Scientist: How does a nanobody grip a site that mixes greasy helix side chains with loops bearing prolines, acids and exposed backbone? The target is an SIS domain-containing protein from Alteromonadaceae.

Its sequence is: MQELIKQSFTESIHTKIAALDVLAPIIETAAMTMLNALLAEKKIICCGESFSHPISLILANALNYKLEHERPGLPAITLCPDPMLSSMLSDEDQATQQFAIQLRAIAQAGDVLVIISSHPNSPTALRTIEAALSKDMLVVALTGSDGGEIAGLLGPNDVEIRVPSDIPIRINEVHQLVTHSICDAIEKTLFPGM

The starting nanobody is: QWQLVESGGGLVQAGGSLRLSCTASGFTVSNFLMGWYRQTAGNEREWVAFIWRSGKTNYADSVKGRFTISRDNAKNTVYLQMNSLKPEDTAVYYCAAGSVMGGEIYQYWGQGTPVTVSS

Modelled complex:
């Protein structure tokens, strides 16, 4: 039992070490992309499915309320699963459109989609990114593995933070650290001394 | 060239009021996030207030209800009305503009105007 637990810690540590120097400048670019949008009074739209959904909630709440220190809320929302919408879309074989539909209704040009996916070929994630691009949003994608089809959708002004792991739970552990790092950077840039 | 000039600082008794002014040249204040910061000797600058492009305002908890940020687009000037001043409000006050140019974030700062609140 203990050996399995220790191996999980070791894998997480090794994934973070492998990510450190590669991802740090990319995380900075993502933070700057989001900060530019906030300065233009645009909003951050956060999205993640399955085990990535809680990470998207943490990101939006950290922006809306705070990460560690009191400051004014910043405009962010999470696209949440909606059981009524999911049921209606399943009747039409459109289940993968759930977040895309919500995003098309609320997004404005210059808004930033932050999409968190440990599965780079997720059809739902792909439909969401396509909707974001059609709304002239910028995309910050937290991914893993080889980036899959998500990587193929992103343009030169979009940002992919690709965790160097094939293990979804190890990828998500780094995604949580990335979201904290981005929020911390934005908060300290706008509200120093808080 | 972009320039911000603060004025209106001085010595005031606790409970008193001051109005700080920040006049911009080279850019239009209504096109940018404009802010006031303050700094005491030996400390980092702290955020005081924002006025956004839309006119929305935000305040640090320490000044809420006492300070009001506003702007006059005709004069290209941002104001900080400071009421019910306390000795802990003593600082050098800086005006700043938040701007994005070529995908980079630039902050432009004034020279600062000192405010001393005597007890």
């Amino acid at each position: 039992m203990q050996e399995l637990i220790k191996q999980s810690f070791t894998e997480s540590i090794h994934t973070k070490i492998a990510a450190l120097d590669v991802l740090a400048p990319i995380i900075e670019t993502a933070a700057m992309t989001m900060l530019n949008a906030l300065l233009a009074e645009k909003k951050i739209i956060c999205c993640g499915e399955s085990f990535s959904h809680p990470i998207s909630l943490i990101l939006a709440n950290a922006l809306n309320y705070k990460l560690e220190h009191e400051r004014p809320g910043l405009p962010a929302i999470t696209l949440c699963p909606d059981p009524m919408l999911s049921s209606m879309l399943s009747d039409e074989d459109q289940a993968t459109q759930q977040f895309a539909i919500q995003l098309r209704a609320i997004a404005q040009a210059g808004d930033v989609l932050v999409i968190i996916s440990s599965h780079p070929n997720s059809p739902t994630a792909l439909r969401t990114i396509e909707a974001a691009l059609s709304k002239d949003m910028l995309v910050v994608a937290l991914t893993g593995s080889d980036g899959g089809e998500i990587a193929g959708l992103l343009g030169p002004n979009d940002v992919e933070i690709r965790v160097p792991s094939d293990i979804p739970i190890r990828i998500n552990e780094v995604h949580q650290l990335v979201t904290h790092s981005i929020c911390d950077a934005i908060e300290k840039t706008l509200f120093p001394g808080m | 060239q972009w320039q911000l000039v603060e004025s209106g600082g001085g010595l005031v008794q606790a409970g008193g009021s001051l109005r700080l002014s920040c006049t911009a040249s080279g850019f239009t204040v209504s096109n940018f996030l404009m802010g006031w910061y303050r700094q005491t000797a030996g400390n980092e600058r702290e955020w005081v207030a924002f006025i956004w492009r839309s006119g929305k305002t935000n305040y640090a908890d320490s000044v809420k209800g006492r300070f009001t940020i506003s702007r006059d687009n005709a004069k290209n000037t941002v104001y900080l009305q400071m009421n019910s001043l306390k000795p802990e409000d003593t600082a050098v006050y800086y005006c700043a503009a938040g701007s994005v140019m070529g995908g980079e974030i630039y902050q432009y700062w004034g020279q600062g105007t000192p405010v001393t609140v005597s007890s």

Colleague: It has to cover nonpolar surface while giving buried polar groups a partner. All structures and outcomes here are computed predictions, not measurements. Numbering runs sequentially along each chain, without an antibody scheme.

Scientist: What does R53T do, in the binder's CDR2?

Colleague: It comes out behind the start in the prediction. Threonine keeps arginine's backbone hydrogen bond to target E41 and adds another bond to it, so the contacts don't explain the setback.

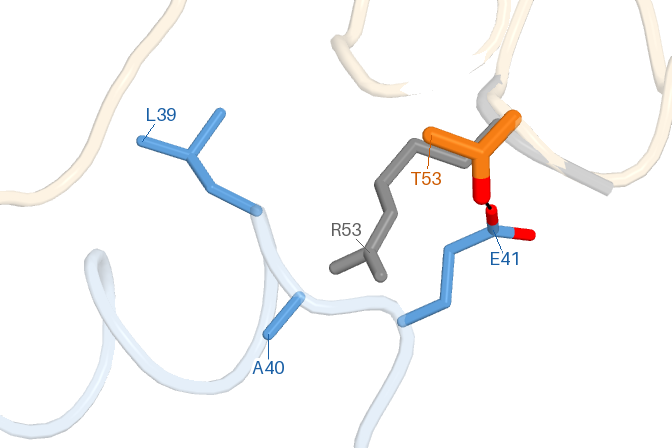
R53T near target L39, A40 and E41, with the old side chain gray, the new orange and the target blue. Each close-up shows one of several predicted models, with close polar atoms joined by dashes; the text counts only contacts that most of the models share.

Scientist: And N58I, in the same loop?

Colleague: That is expected to reduce affinity sharply. Asparagine rests against target P72, whereas the isoleucine variant has no reliable placement. A branched, nonpolar side chain may fit poorly there.

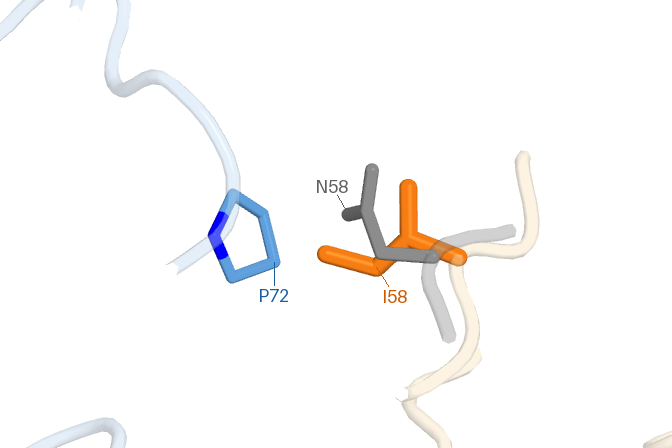
N58I beside target P72.

Scientist: What about F50P+S54D, both in CDR2?

Colleague: The pair is predicted to impair binding severely, leaving the pose uncertain. Originally, binder F50 lies against target F191 and binder S54 hydrogen-bonds to target E41. Proline removes an aromatic face and aspartate brings acid near acid, so either could be responsible.

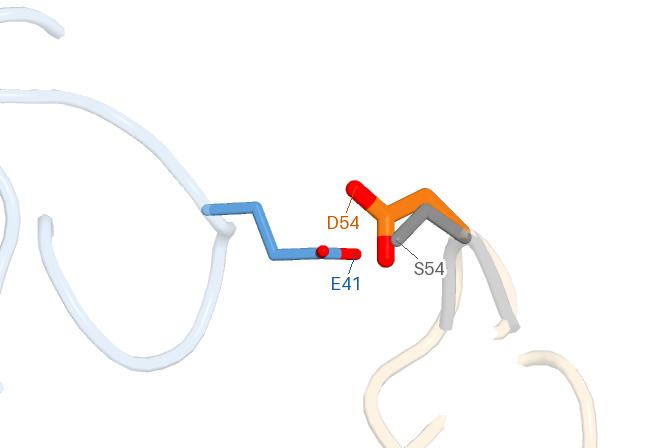
S54D near target E41, overlaid on the earlier pose.

Scientist: How does I105N fare in CDR3?

Colleague: Predicted binding is about unchanged, and the start remains the running best. Isoleucine touches M32, L35 and N36 on a target helix, while asparagine makes no lasting contact. That packing seems dispensable here.

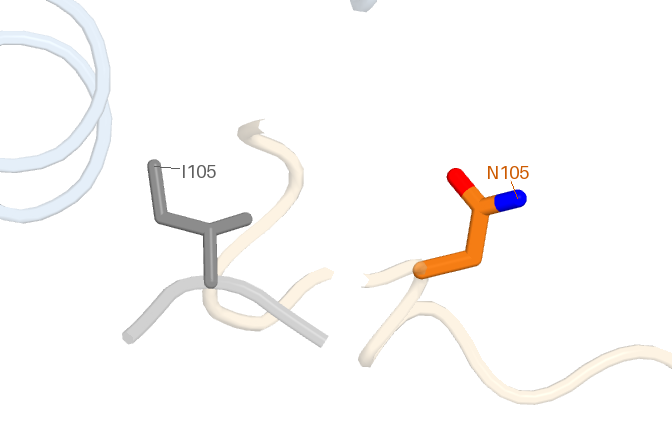
I105N, with the old binder overlaid on the new pose.

Scientist: And W52K, in CDR2?

Colleague: It falls far behind in the prediction. Tryptophan lies against target E41, but with lysine no dependable pose emerges. An opposite charge apparently cannot replace the broad ring.

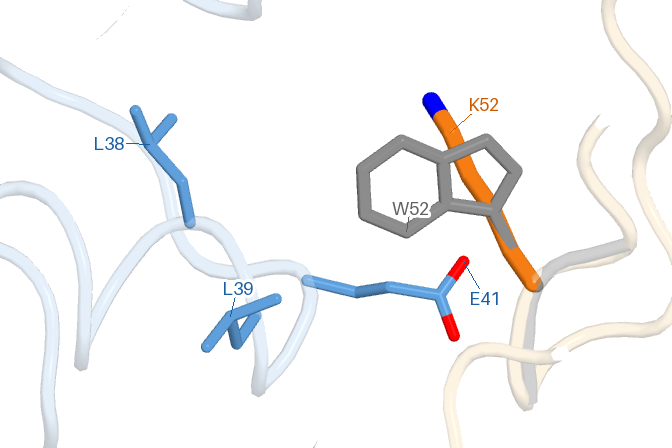
W52K overlaid on the earlier pose, near target L38, L39 and E41.

Scientist: What happens with S54G?

Colleague: It is expected to enhance affinity and becomes the running best. Glycine gives up serine's side-chain hydrogen bond to target E41 but keeps the backbone one, and the pose shifts. Binder L33 moves from target L39 to L190. Binder Y37 trades its bond to the target's L190 backbone and its contact with P192 for packing against F191 and G193. Glycine's flexibility may let the nanobody settle differently.

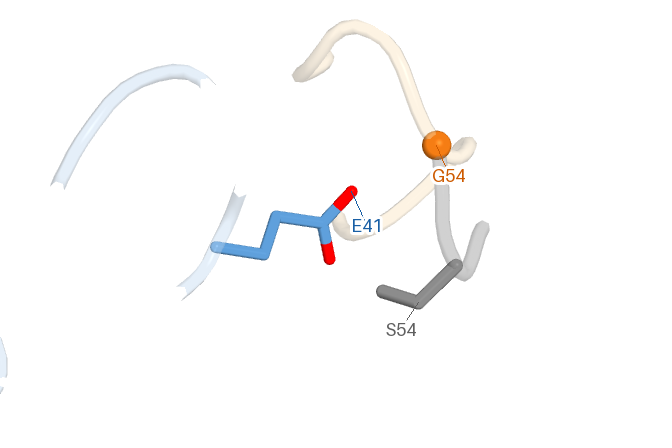
S54G beside target E41.

Scientist: With that glycine in place, what does R53F do?

Colleague: It comes out about level in the prediction and isn't kept. Arginine now touches target L39 and hydrogen-bonds to its backbone. Phenylalanine keeps only the packing, and binder Y37 loses target F191, apparently at little cost.

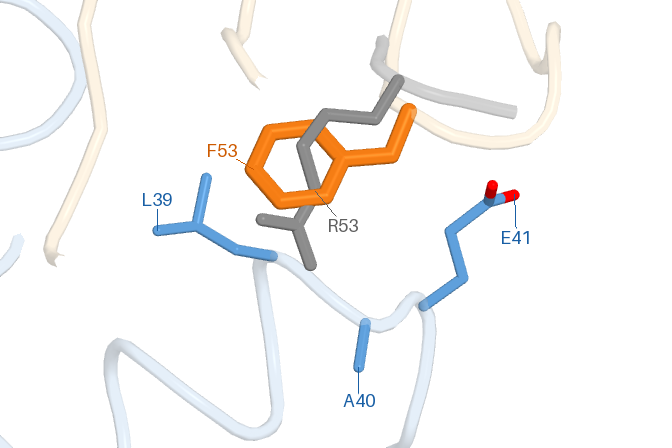
R53F near target L39, A40 and E41.

Scientist: And G54T?

Colleague: A large drop in affinity is expected. Glycine's backbone bonds to target E41, while threonine leaves the pose unresolved. Since serine also trails glycine, this turn probably has little room, especially for branching.

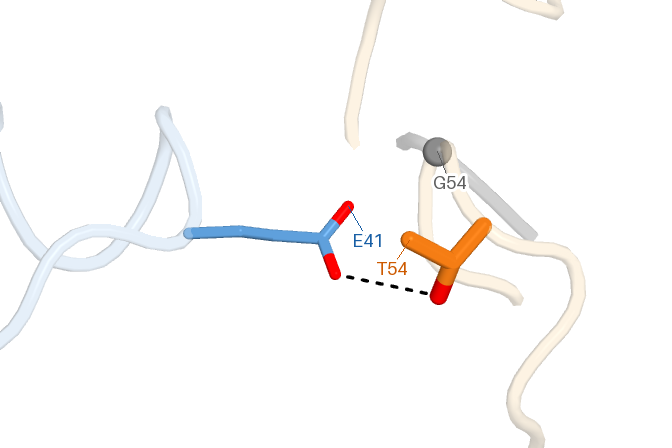
G54T beside target E41.

Scientist: What about Q107T in CDR3?

Colleague: It is predicted to impair binding greatly, with no trustworthy pose. Glutamine hydrogen-bonds to the backbone of target K188 and T189 and leans on P192. Threonine is polar too, but probably too short to reach.

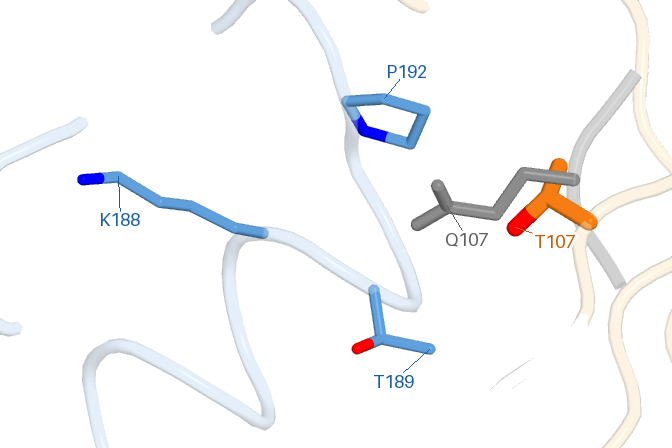
Q107T near target K188, T189 and P192.

Scientist: And Q107V?

Colleague: This also lands far behind the running best in the prediction, again without a settled pose. Valine's side chain cannot make glutamine's hydrogen bonds. Together, the two trials suggest a need for a long side chain with a polar tip.

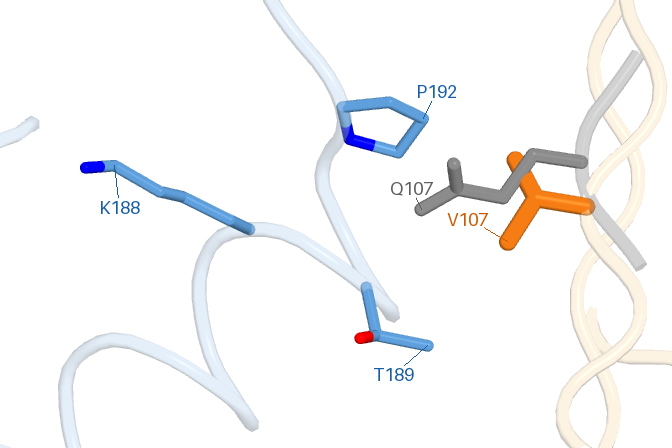
Q107V near target K188, T189 and P192.

Scientist: How does F50K fare in CDR2?

Colleague: Expected affinity falls steeply. Phenylalanine sits against target P72 and F191, and the lysine variant cannot be placed reliably. Those nonpolar rings likely suit another ring better than a flexible, charged chain.

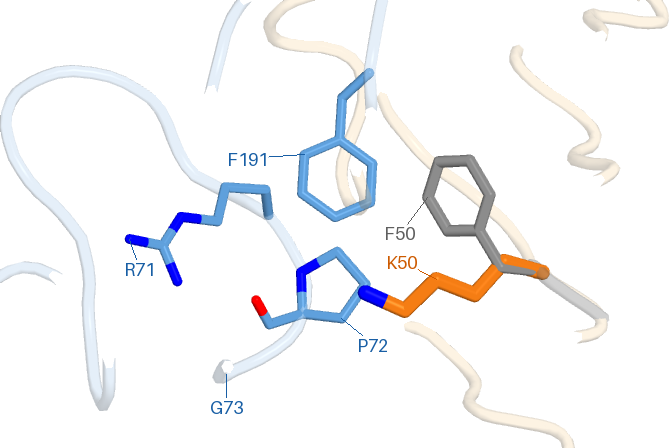
F50K overlaid on the earlier pose, near target R71, P72, G73 and F191.

Scientist: What does L33S do in CDR1?

Colleague: It comes out far behind in the prediction. Leucine covers target L190 and F191, whereas serine hydrogen-bonds to the target's L39 backbone. The pose shifts, returning binder Y37 to its starting contacts and moving binder W47 from target E70 to F191. The new bonds seemingly cannot repay the lost nonpolar cover.

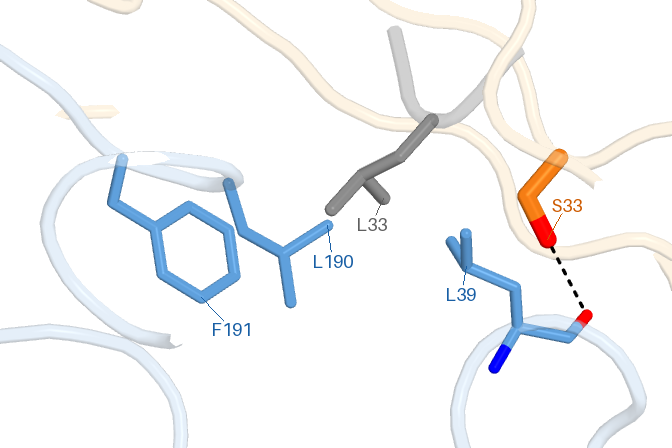
L33S near target L39, L190 and F191.

Scientist: And A96M+A97V, at the base of CDR3?

Colleague: Together they are expected to reduce affinity greatly, and the pose becomes doubtful. Neither alanine holds a steady contact with the target, so contacts offer no explanation. Extra bulk might disturb the nanobody's own packing.

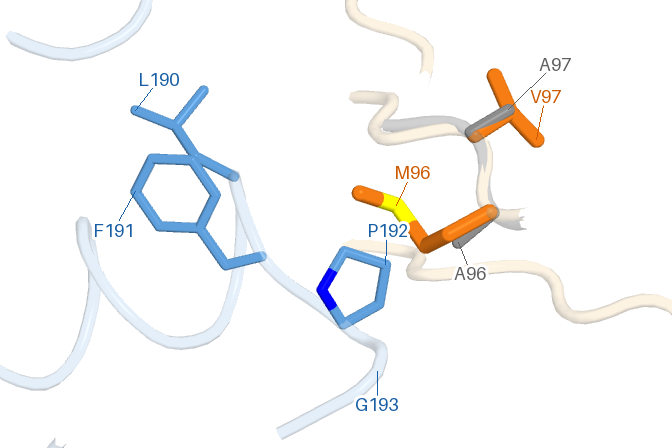
A96M+A97V overlaid on the earlier pose, near target L190, F191, P192 and G193.

Scientist: What about G98T, next door?

Colleague: That change is predicted to improve binding and joins S54G in the running best. Glycine only grazes target L39 and T189, while threonine nestles against T189, perhaps filling a gap. Binder W52 gains contact with target E41 and binder V100 with target N36, although binder Q107 loses its bond to target K188.

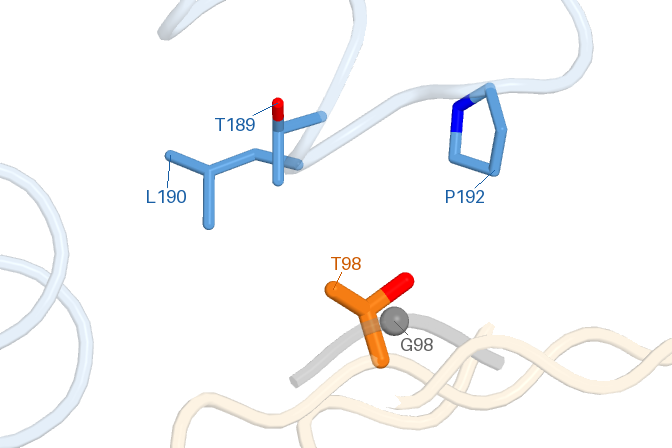
G98T near target T189, L190 and P192.

Scientist: How does W52A+R53F do in CDR2?

Colleague: It trails far behind in the prediction, with no convincing pose. Tryptophan spans target L39, E41 and L74, and arginine touches L39. Losing the large ring is the likelier cause, since R53F alone makes little difference in an earlier design.

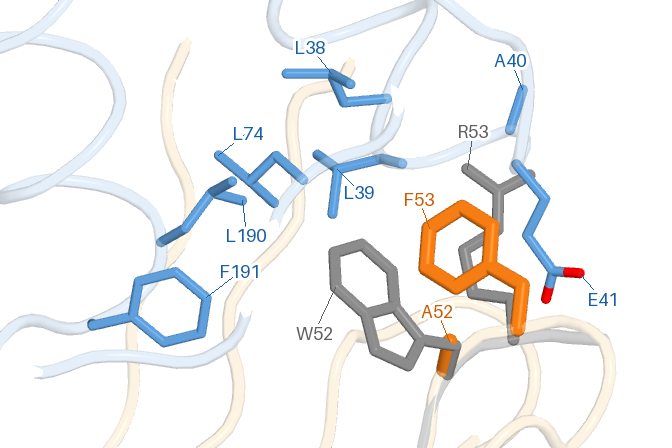
W52A+R53F near target L38, L39, E41, L74 and F191.

Scientist: And R53P+K56S, in that loop?

Colleague: The pair comes out ahead in the prediction, and both changes enter the running best. Proline only brushes target L39 and E41, where arginine rested on L39. Serine hydrogen-bonds to target E41, which lysine hardly reached. The new bond or a stiffer loop could help, but this trial cannot separate them.

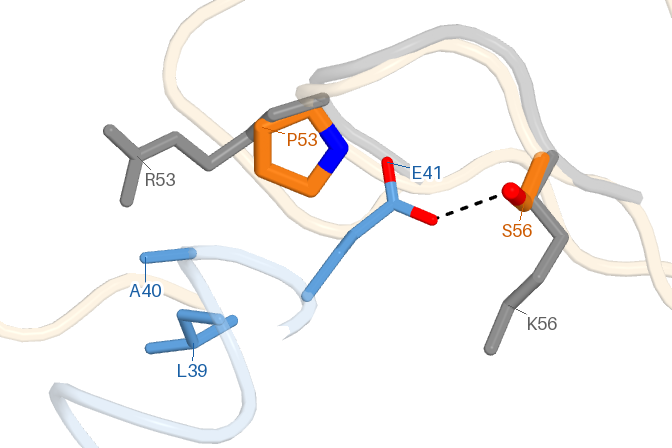
R53P+K56S near target L39, A40 and E41.

Scientist: What about V100L+I105N in CDR3?

Colleague: It is predicted to impair binding badly, and no clear pose remains. Valine fits against target M32, L35, N36 and L39, and isoleucine against target M32 and T189. Leucine may crowd the helix. However, I105N is tested alone only in the starting design, where isoleucine's contacts differ, so neither change can take sole blame.

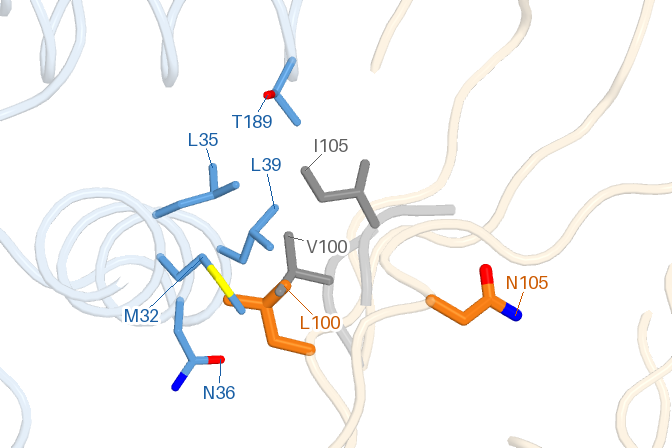
V100L+I105N near target M32, L35, N36, L39 and T189.

Scientist: Which design is best overall?

Colleague: The one carrying R53P+S54G+K56S+G98T, which comes out far ahead of the start in the prediction, with a confidently modelled interface.

Its sequence is: QWQLVESGGGLVQAGGSLRLSCTASGFTVSNFLMGWYRQTAGNEREWVAFIWPGGSTNYADSVKGRFTISRDNAKNTVYLQMNSLKPEDTAVYYCAATSVMGGEIYQYWGQGTPVTVSS

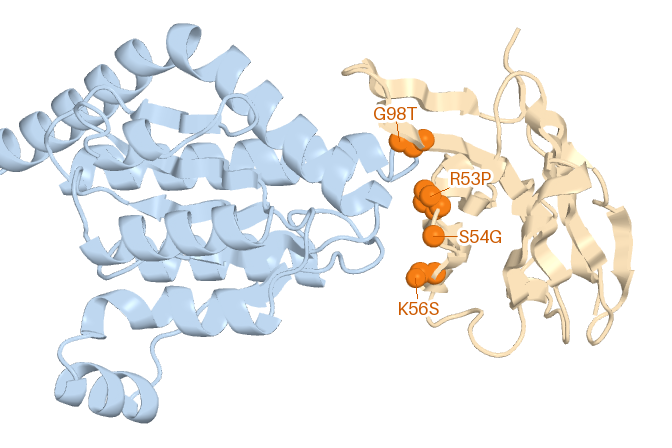
The final complex, with the target pale blue, the binder pale orange and side chains that differ from the start as orange spheres.

Scientist: So what does this target want from a binder?

Colleague: The predictions favor a nonpolar core: binder F50 against target P72 and F191, binder W52 across target L38, L39, E41, L74 and F191, and binder L33 on target L190. The binder's W47 and N58 also meet target P72, while its Y37, R45 and W109 line the target's tail. In CDR3, V100 and I105 cover helical surface, and T98 meets target T189.

For polar contacts, they favor surrounding target E41 with neutral hydrogen bonds, from the backbone of binder G54 and G55 and from binder S56. They also favor a long glutamine at binder position 107 to reach the target's T189 backbone.

In the binder, they argue against lysine replacing either CDR2 aromatic, serine at 33, and side chains that branch close to the backbone at 54, 58 or 107. Enlarging 96 and 97 together, or pairing V100L with I105N, is also predicted to weaken binding.